Engineer: A tyrosine stands out in this site, a large aromatic ring on a strand beside a small alanine and a proline. It belongs to a YcnI-like domain-containing protein from Betaproteobacteria, possibly just one domain of it, and the binder is a nanobody.

The target sequence is: MIRSAVVLALLAGSAQAHVMLQQKYAPAGSDYKAVFQVAHGCDGAATTGLRVIVPAGVTMAKPAARAGWKLDIETAADQRVTAVRWHGGTLPDTQFDEFAMLLSLPAEAGKLYFKVEQWCGKRKIGWTGIPVAGQAEPEHPAPVLELAPAAGSGHHHH

The starting nanobody is: QVQLQESGGGLVQAGGSLRLSCAASGTIFSDNFMGWYRQAPGKERELVAGIFRVGVAEYADSVKGRFTISRDNAKNTVYLQMNSLKPEDTAVYYCAVTELYPGDYLSKTRYWGQGTQVTVSS

Predicted structure:
Amino acid sequence: MIRSAVVLALLAGSAQAHVMLQQKYAPAGSDYKAVFQVAHGCDGAATTGLRVIVPAGVTMAKPAARAGWKLDIETAADQRVTAVRWHGGTLPDTQFDEFAMLLSLPAEAGKLYFKVEQWCGKRKIGWTGIPVAGQAEPEHPAPVLELAPAAGSGHHHH
Amino acid sequence: QVQLQESGGGLVQAGGSLRLSCAASGTIFSDNFMGWYRQAPGKERELVAGIFRVGVAEYADSVKGRFTISRDNAKNTVYLQMNSLKPEDTAVYYCAVTELYPGDYLSKTRYWGQGTQVTVSS
């Protein structure tokens, strides 16, 4: 007995149904097209809603329209977009799709986490986990964008 | 905690090449951005090139096509290959490591080397 086919099962489990960003790296202070990829529903059920919380420091967020989906844009009192929700559509579990928005990114290098709520009818999966150093990875991690210091263009102000 | 040692600077004729190395010692958080910055007399320090652990690189417009950044993660070492050097590339070149801890996009720690002089004669 070799050991285990268990190892093979663990490998198959590593390619999960996470909501993910297509592009995981960008210069700080740039204009960026966020593309959230949804490749699975919720335990086989179709995705019917996706709400993305726009992190602090993003100064402009403009979501893409989608045929067959209603779009809600949530704003703070100062008119900053704080969340975007696509809903009322249907993305079968056997298909994938992309939900996009244009962003003006913060000027500082670092990590930018996008908390996402995925709805499958009345069920919700929260992709909101943020890793803590020294602890196990979250079961449902938030998509992350890593921001490099801007090359060449940021030197005039620092 | 973290110490950076640059090497490979010197005097070179215009059109020549130099290869800079920067070795980091000490414990470095694995998710990091290693970069080269330069400062000429009377000018502000500017990012020349940088590279994430996974190999995604960024370059200043003024060096694209001439400079190549790479890294060896096993040695915690970053390299800058500088080709087709011009007199305006003359500067002190500094290595820096920016640690990218999870949980706060503004939370980063940066360590600097002592600098190495690059002089390009016309």

How do they meet?

Analyst: All structures and binding outcomes here are computed, not measured. Numbering runs sequentially along each chain, not by an antibody scheme. The tyrosine is target Y25, covered by F52, V54 and V56 of the binder's CDR2. In CDR1, F33 lies on target A148 and P149, while D31 forms a salt bridge with target K111, close to the like charge of target E146. CDR3 reaches the target's P106 to L112 stretch.

Engineer: The first candidate has P102→A and K108→Y, both in CDR3. How does it fare?

Analyst: Predicted binding is improved, and this becomes the parent sequence. Binder residue 102 moves from target P131 to Y113. The new tyrosine stays against target A109 but gives up the lysine's salt bridge with target E108. The pose shifts: binder L100 gains target A109 and E146, and binder L106 gains target P106, while binder Y105 loses that proline and its backbone hydrogen bond with target K111. Neither change can be credited alone.

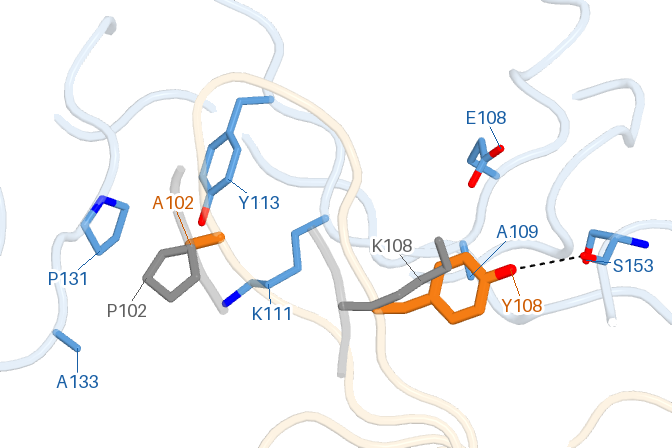
P102→A and K108→Y near target E108, A109, Y113 and P131, with old side chains gray, new ones orange and target residues blue. Each close-up shows one of several predicted models, with close polar atoms joined by dashes; the text follows the consensus of the predictions, so the two can differ.

Engineer: What about F52→L in CDR2, with G103→M and S107→Q in CDR3?

Analyst: Predicted binding is greatly reduced, and no reliable pose emerges. Binder F52 spans target Y25, E146 and A148 in the parent sequence, and leucine may be too small to replace that ring. The other two positions only graze the target, but larger side chains there could also disturb the loop.

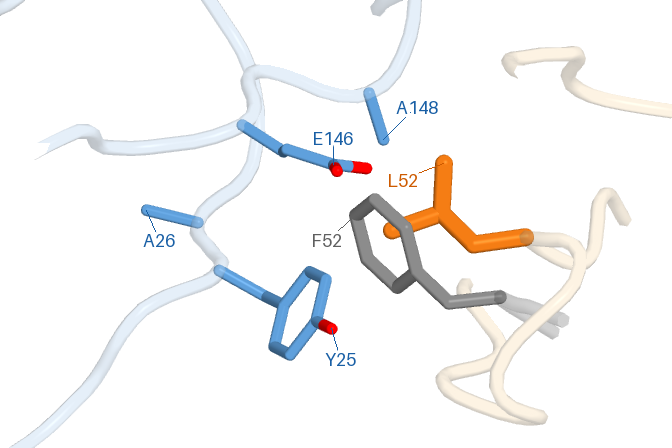
F52→L beside target Y25, E146 and A148.

Engineer: And F33→L in CDR1, plus T98→S and Y108→W in CDR3?

Analyst: These sharply reduce predicted binding, leaving the placement uncertain. Binder F33 and T98 both rest on target P149, so shrinking them together may strip cover from the proline. Tryptophan also brings extra bulk to where binder Y108 meets target A109.

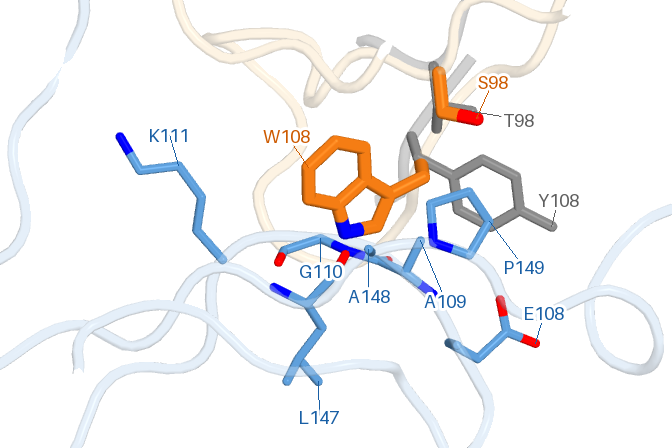
Y108→W and T98→S, overlaid on the parent sequence's pose, near target A109 and P149.

Engineer: Suppose F33→Y comes with L100→V and L106→F.

Analyst: Predicted binding is much reduced, with no dependable model of the complex. Binder L100 ordinarily touches target A109, G110 and E146, and binder L106 nestles among target P106, L112, L147 and their neighbors. Valine shortens one side chain, phenylalanine enlarges the other, and residue 33 gains a hydroxyl near nonpolar target A148 and P149. Any of these could be responsible.

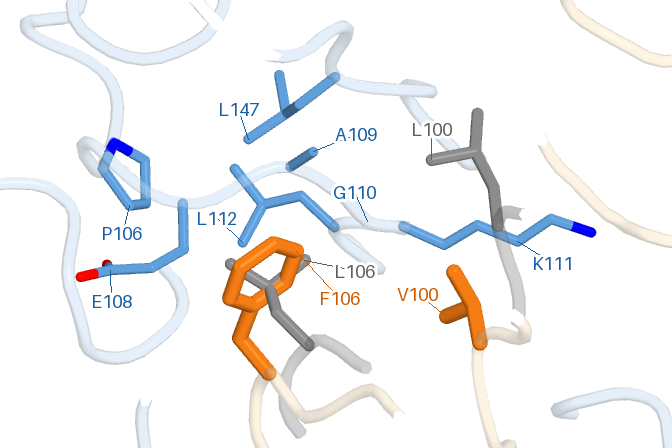
L106→F and L100→V among target P106, A109, G110, L112 and L147.

Engineer: What does L100→R do by itself?

Analyst: It greatly reduces predicted binding, and the nanobody finds no clear position. Arginine might seem a partner for target E146, but target K111 is also nearby, and the leucine lies against the small target residues A109 and G110. A long, charged side chain probably fits that spot poorly.

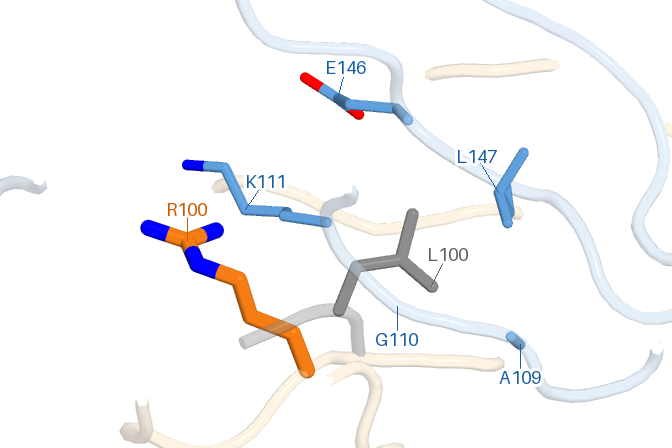
L100→R, overlaid on the parent sequence's pose, near target A109, G110, K111 and E146.

Engineer: How about two aromatic rings, L100→F and L106→F?

Analyst: Predicted binding is strongly reduced, although a pose survives. Binder F100 trades target E146 for K111, binder F106 loses target A109 and K111, and binder Y108 gains a hydrogen bond to target E108. The rings may fit less well than the leucines, but these modest differences don't explain so large a drop.

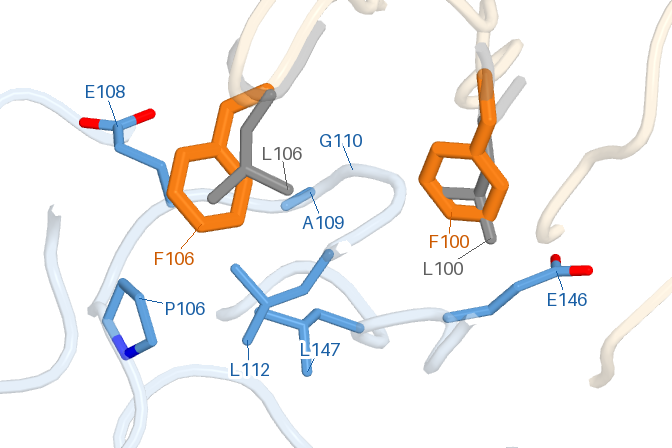
L106→F and L100→F near target P106, A109, L112, E146 and L147.

Engineer: What happens with G103→N in CDR3?

Analyst: Predicted binding is reduced. The glycine brushes target Y113 and I130, whereas asparagine makes no lasting contact, though binder A102 picks up target K111. Glycine permits backbone shapes that other residues resist, so the cost may lie in the loop's conformation.

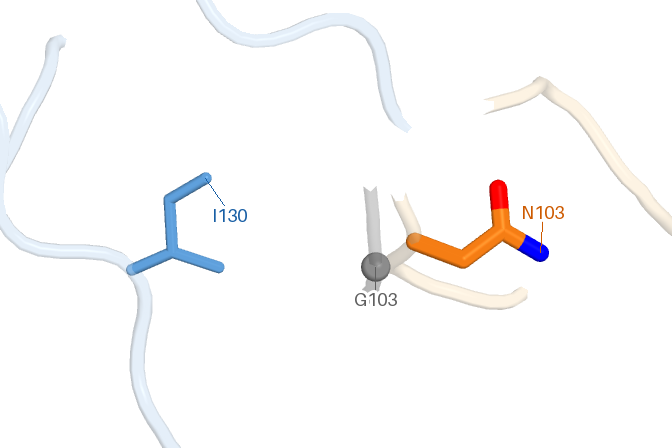
G103→N near target I130.

Engineer: Next are L100→D and D104→N, both in CDR3.

Analyst: The pair leaves predicted binding heavily reduced and the pose unresolved. Aspartate replaces a nonpolar contact with a negative charge near target E146, which could repel it. Binder D104 only skims target I130, but the loss of its charge may matter too.

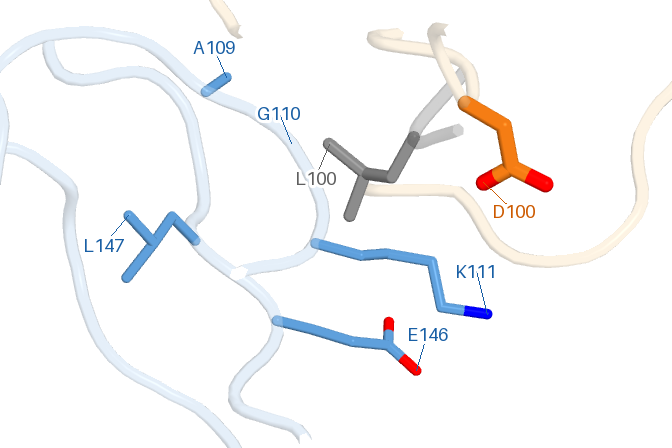
L100→D, overlaid on the parent sequence's pose, near target A109, K111 and E146.

Engineer: What follows from V54→G in CDR2, with D104→Y and Y108→D in CDR3?

Analyst: A large reduction in predicted binding, without a trustworthy pose. Glycine removes the valine's contact with target Y25. Aspartate replaces the ring on target A109 and puts an acid near target E108, while residue 104 turns bulky and neutral. Their effects can't be separated.

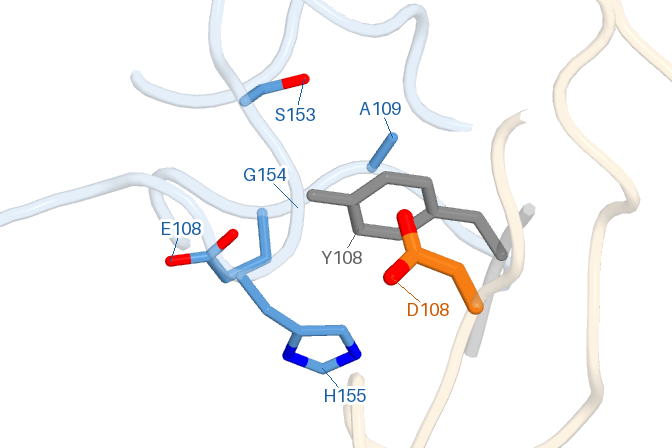
Y108→D near target E108, A109 and S153.

Engineer: And L106→A alone?

Analyst: Predicted binding is essentially unchanged, so the parent sequence stays. The leucine reaches target P106, E108 through L112, and L147, while alanine keeps only E108. The pose shifts and binder Y108 gains a hydrogen bond to target E108, which may compensate. Even a residue with extensive contacts can prove replaceable.

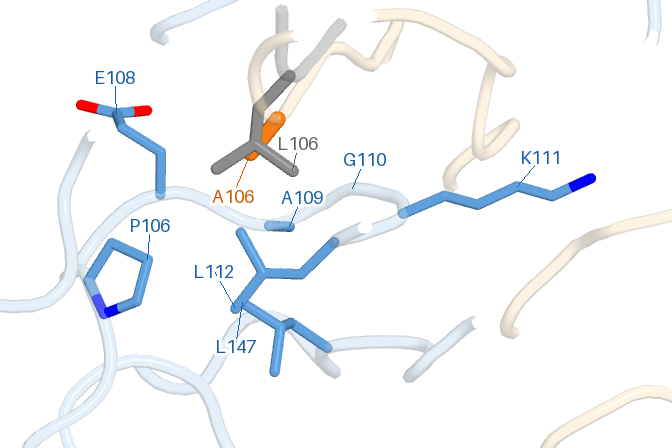
L106→A beside target P106, E108, L112 and L147.

Engineer: Take V56→L in CDR2, with Y108→W and R110→G in CDR3.

Analyst: Predicted binding is severely reduced, and no convincing complex forms. In the parent sequence, binder V56 meets target Y25, Y108 meets target A109, and R110 meets target P149. Two of these side chains grow and the last disappears. Tryptophan at 108 has now appeared in two poor candidates, but never alone.

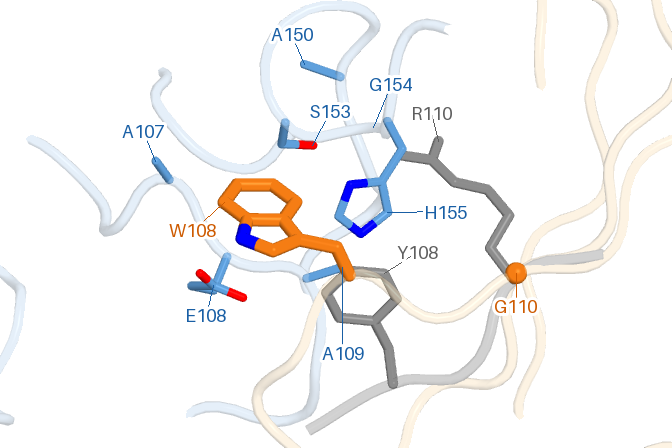
Y108→W and R110→G, overlaid on the parent sequence's pose, near target E108, A109 and A150.

Engineer: How does E58→Q in CDR2 fare alongside L100→I and S107→P in CDR3?

Analyst: Here predicted binding is greatly reduced, with the docking left in doubt. Binder residue 58 stays polar where it meets target P27. Isoleucine moves the branch of residue 100 closer to the backbone, perhaps spoiling its fit on target A109 and G110. Proline could distort the loop where binder S107 lightly touches that same pair.

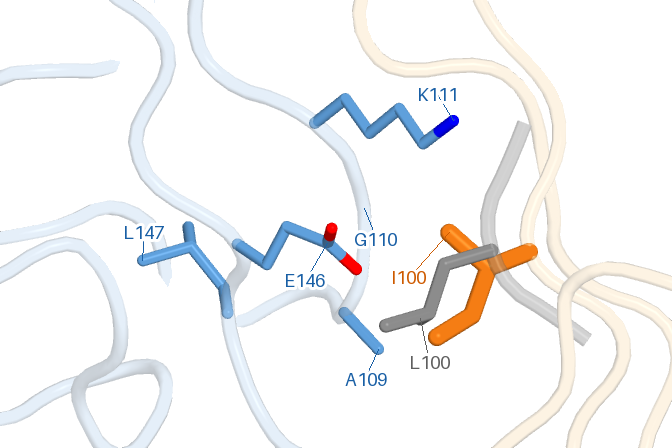
L100→I near target A109, G110 and E146.

Engineer: What about Y108→Q on its own?

Analyst: That reduces predicted binding. Both side chains lie on target A109, so the contacts don't explain the difference. A flat ring plausibly covers this spot better than a flexible polar amide.

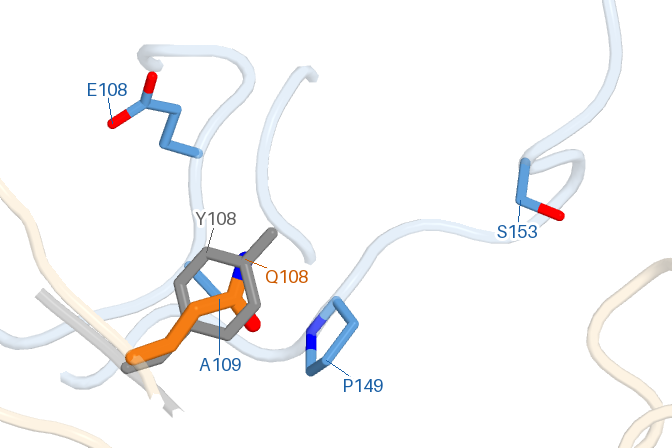
Y108→Q near target E108, A109 and P149.

Engineer: And E58→F in CDR2?

Analyst: Predicted binding is improved, making this the new parent sequence. Glutamate touches only target P27, whereas phenylalanine spreads across target Y25, A26 and P27. That largely nonpolar patch likely suits a ring better than a charge. The pose also shifts: binder framework residues Y37 and R45 reach target G152, the latter with a backbone hydrogen bond, and binder L106 leaves target A109.

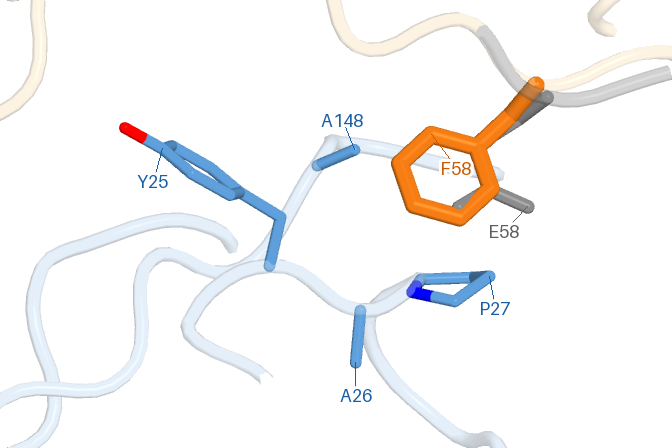
E58→F beside target Y25, A26, P27 and A148.

Engineer: From there, what do D31→L in CDR1 and F52→Y in CDR2 do?

Analyst: They reduce predicted binding drastically, and the pose becomes unreliable. Leucine removes the like charge near target E146, but also the salt bridge with target K111. Tyrosine adds a hydroxyl where binder F52 fits among target Y25, E146 and A148, perhaps with no room to spare. Either could do the damage.

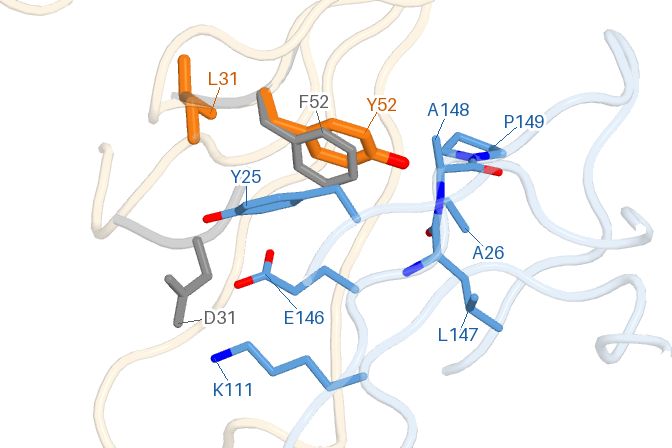
F52→Y and D31→L, overlaid on the parent sequence's pose, near target Y25, K111, E146 and A148.

Engineer: Consider Y101→W, A102→Q and S107→V, all in CDR3.

Analyst: Predicted binding is reduced. Binder residue 101 leaves target H158 and only grazes K111. Glutamine at 102 exchanges target Y113 for P131 and a hydrogen bond to the backbone of A133. Residue 107 remains peripheral, and binder L106 regains target A109. The new contacts apparently don't repay the lost aromatic ones.

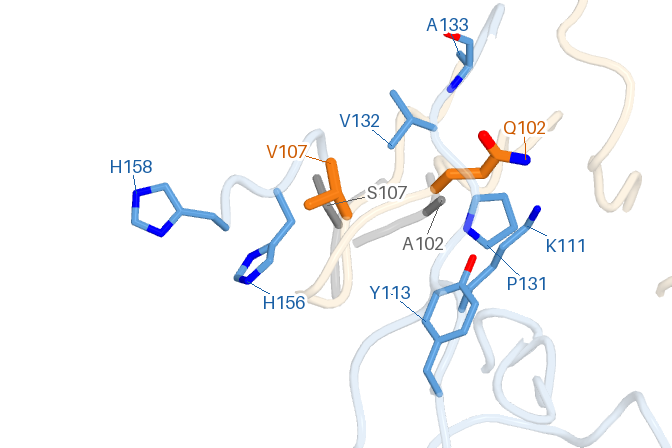
A102→Q and S107→V near target Y113, P131, A133 and H158.

Engineer: What of D31→I and F33→T in CDR1, with F58→Y in CDR2?

Analyst: Predicted binding is far reduced, and no arrangement is credible. Isoleucine cannot keep the salt bridge with target K111, threonine offers less cover for target A148 and P149, and tyrosine brings a hydroxyl to the patch from target Y25 to P27. The blame can't be assigned to one.

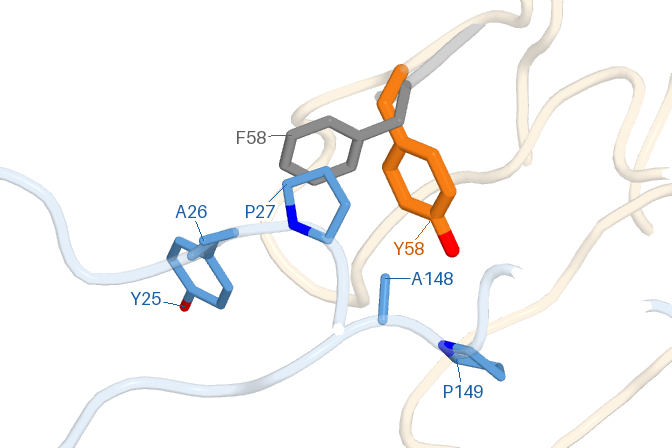
F58→Y, overlaid on the parent sequence's pose, near target Y25, A26 and P27.

Engineer: And F29→S in CDR1, with D104→E and R110→D in CDR3?

Analyst: This combination improves predicted binding and is carried forward. Binder residue 29 has no steady target contact either way. Aspartate at 104 already forms a salt bridge with target K115 in the parent sequence, and the longer glutamate keeps it while settling against target I130. Residue 110 leaves target P149 and just brushes G154. Binder A102 gains target P131, and binder R45 lets go of target G152. The glutamate's reach is a plausible contributor, but it isn't tested alone.

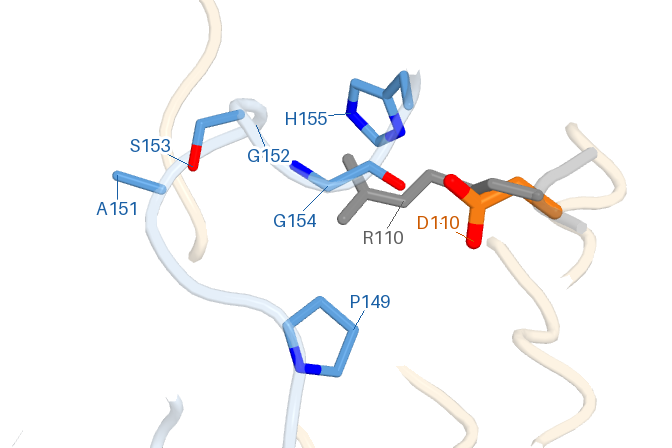
R110→D near target P149, S153 and G154.

Engineer: Which design is best overall?

Analyst: That last candidate, with F29→S, E58→F, P102→A, D104→E, K108→Y and R110→D. Its predicted binding is greatly improved over the start, and its interface is modelled with confidence.

The final sequence is: QVQLQESGGGLVQAGGSLRLSCAASGTISSDNFMGWYRQAPGKERELVAGIFRVGVAFYADSVKGRFTISRDNAKNTVYLQMNSLKPEDTAVYYCAVTELYAGEYLSYTDYWGQGTQVTVSS

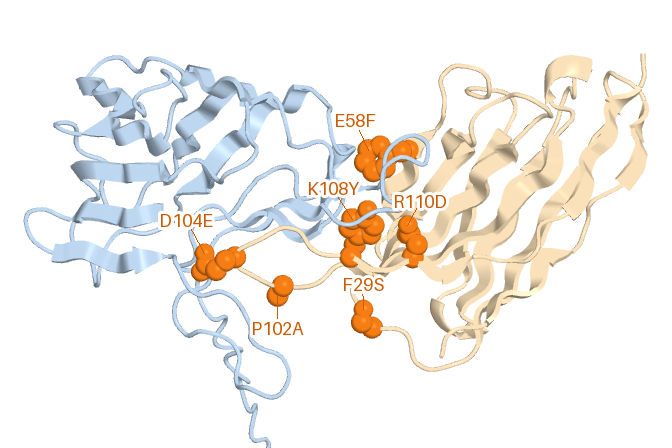
The final complex, with the target pale blue, the binder pale orange and side chains that differ from the start as orange spheres.

Engineer: So what does this target want from a binder?

Analyst: The predictions favor nonpolar cover from target Y25 to P27 and over A148 and P149, supplied by binder F33, F52, V54, V56 and F58, with T98 alongside. Among these, only the ring at 58 has support from a single change.

On target A109, they favor leucine at binder position 100 and tyrosine at 108, which in the final model also hydrogen-bonds to the backbone of target G154 and H156. Binder position 106 accepts leucine or alanine. Near target Y113, I130 and P131, small residues look best, with alanine at binder position 102 and glycine at 103. The acids D31 and E104 of the binder pair with target K111 and K115.

The clearest things to avoid in the binder are arginine at 100, asparagine at 103 and glutamine at 108. Other replacements at 100, phenylalanine at 106, and departures from D31, F33 or F52 also accompany large predicted losses, though only in combination with other changes.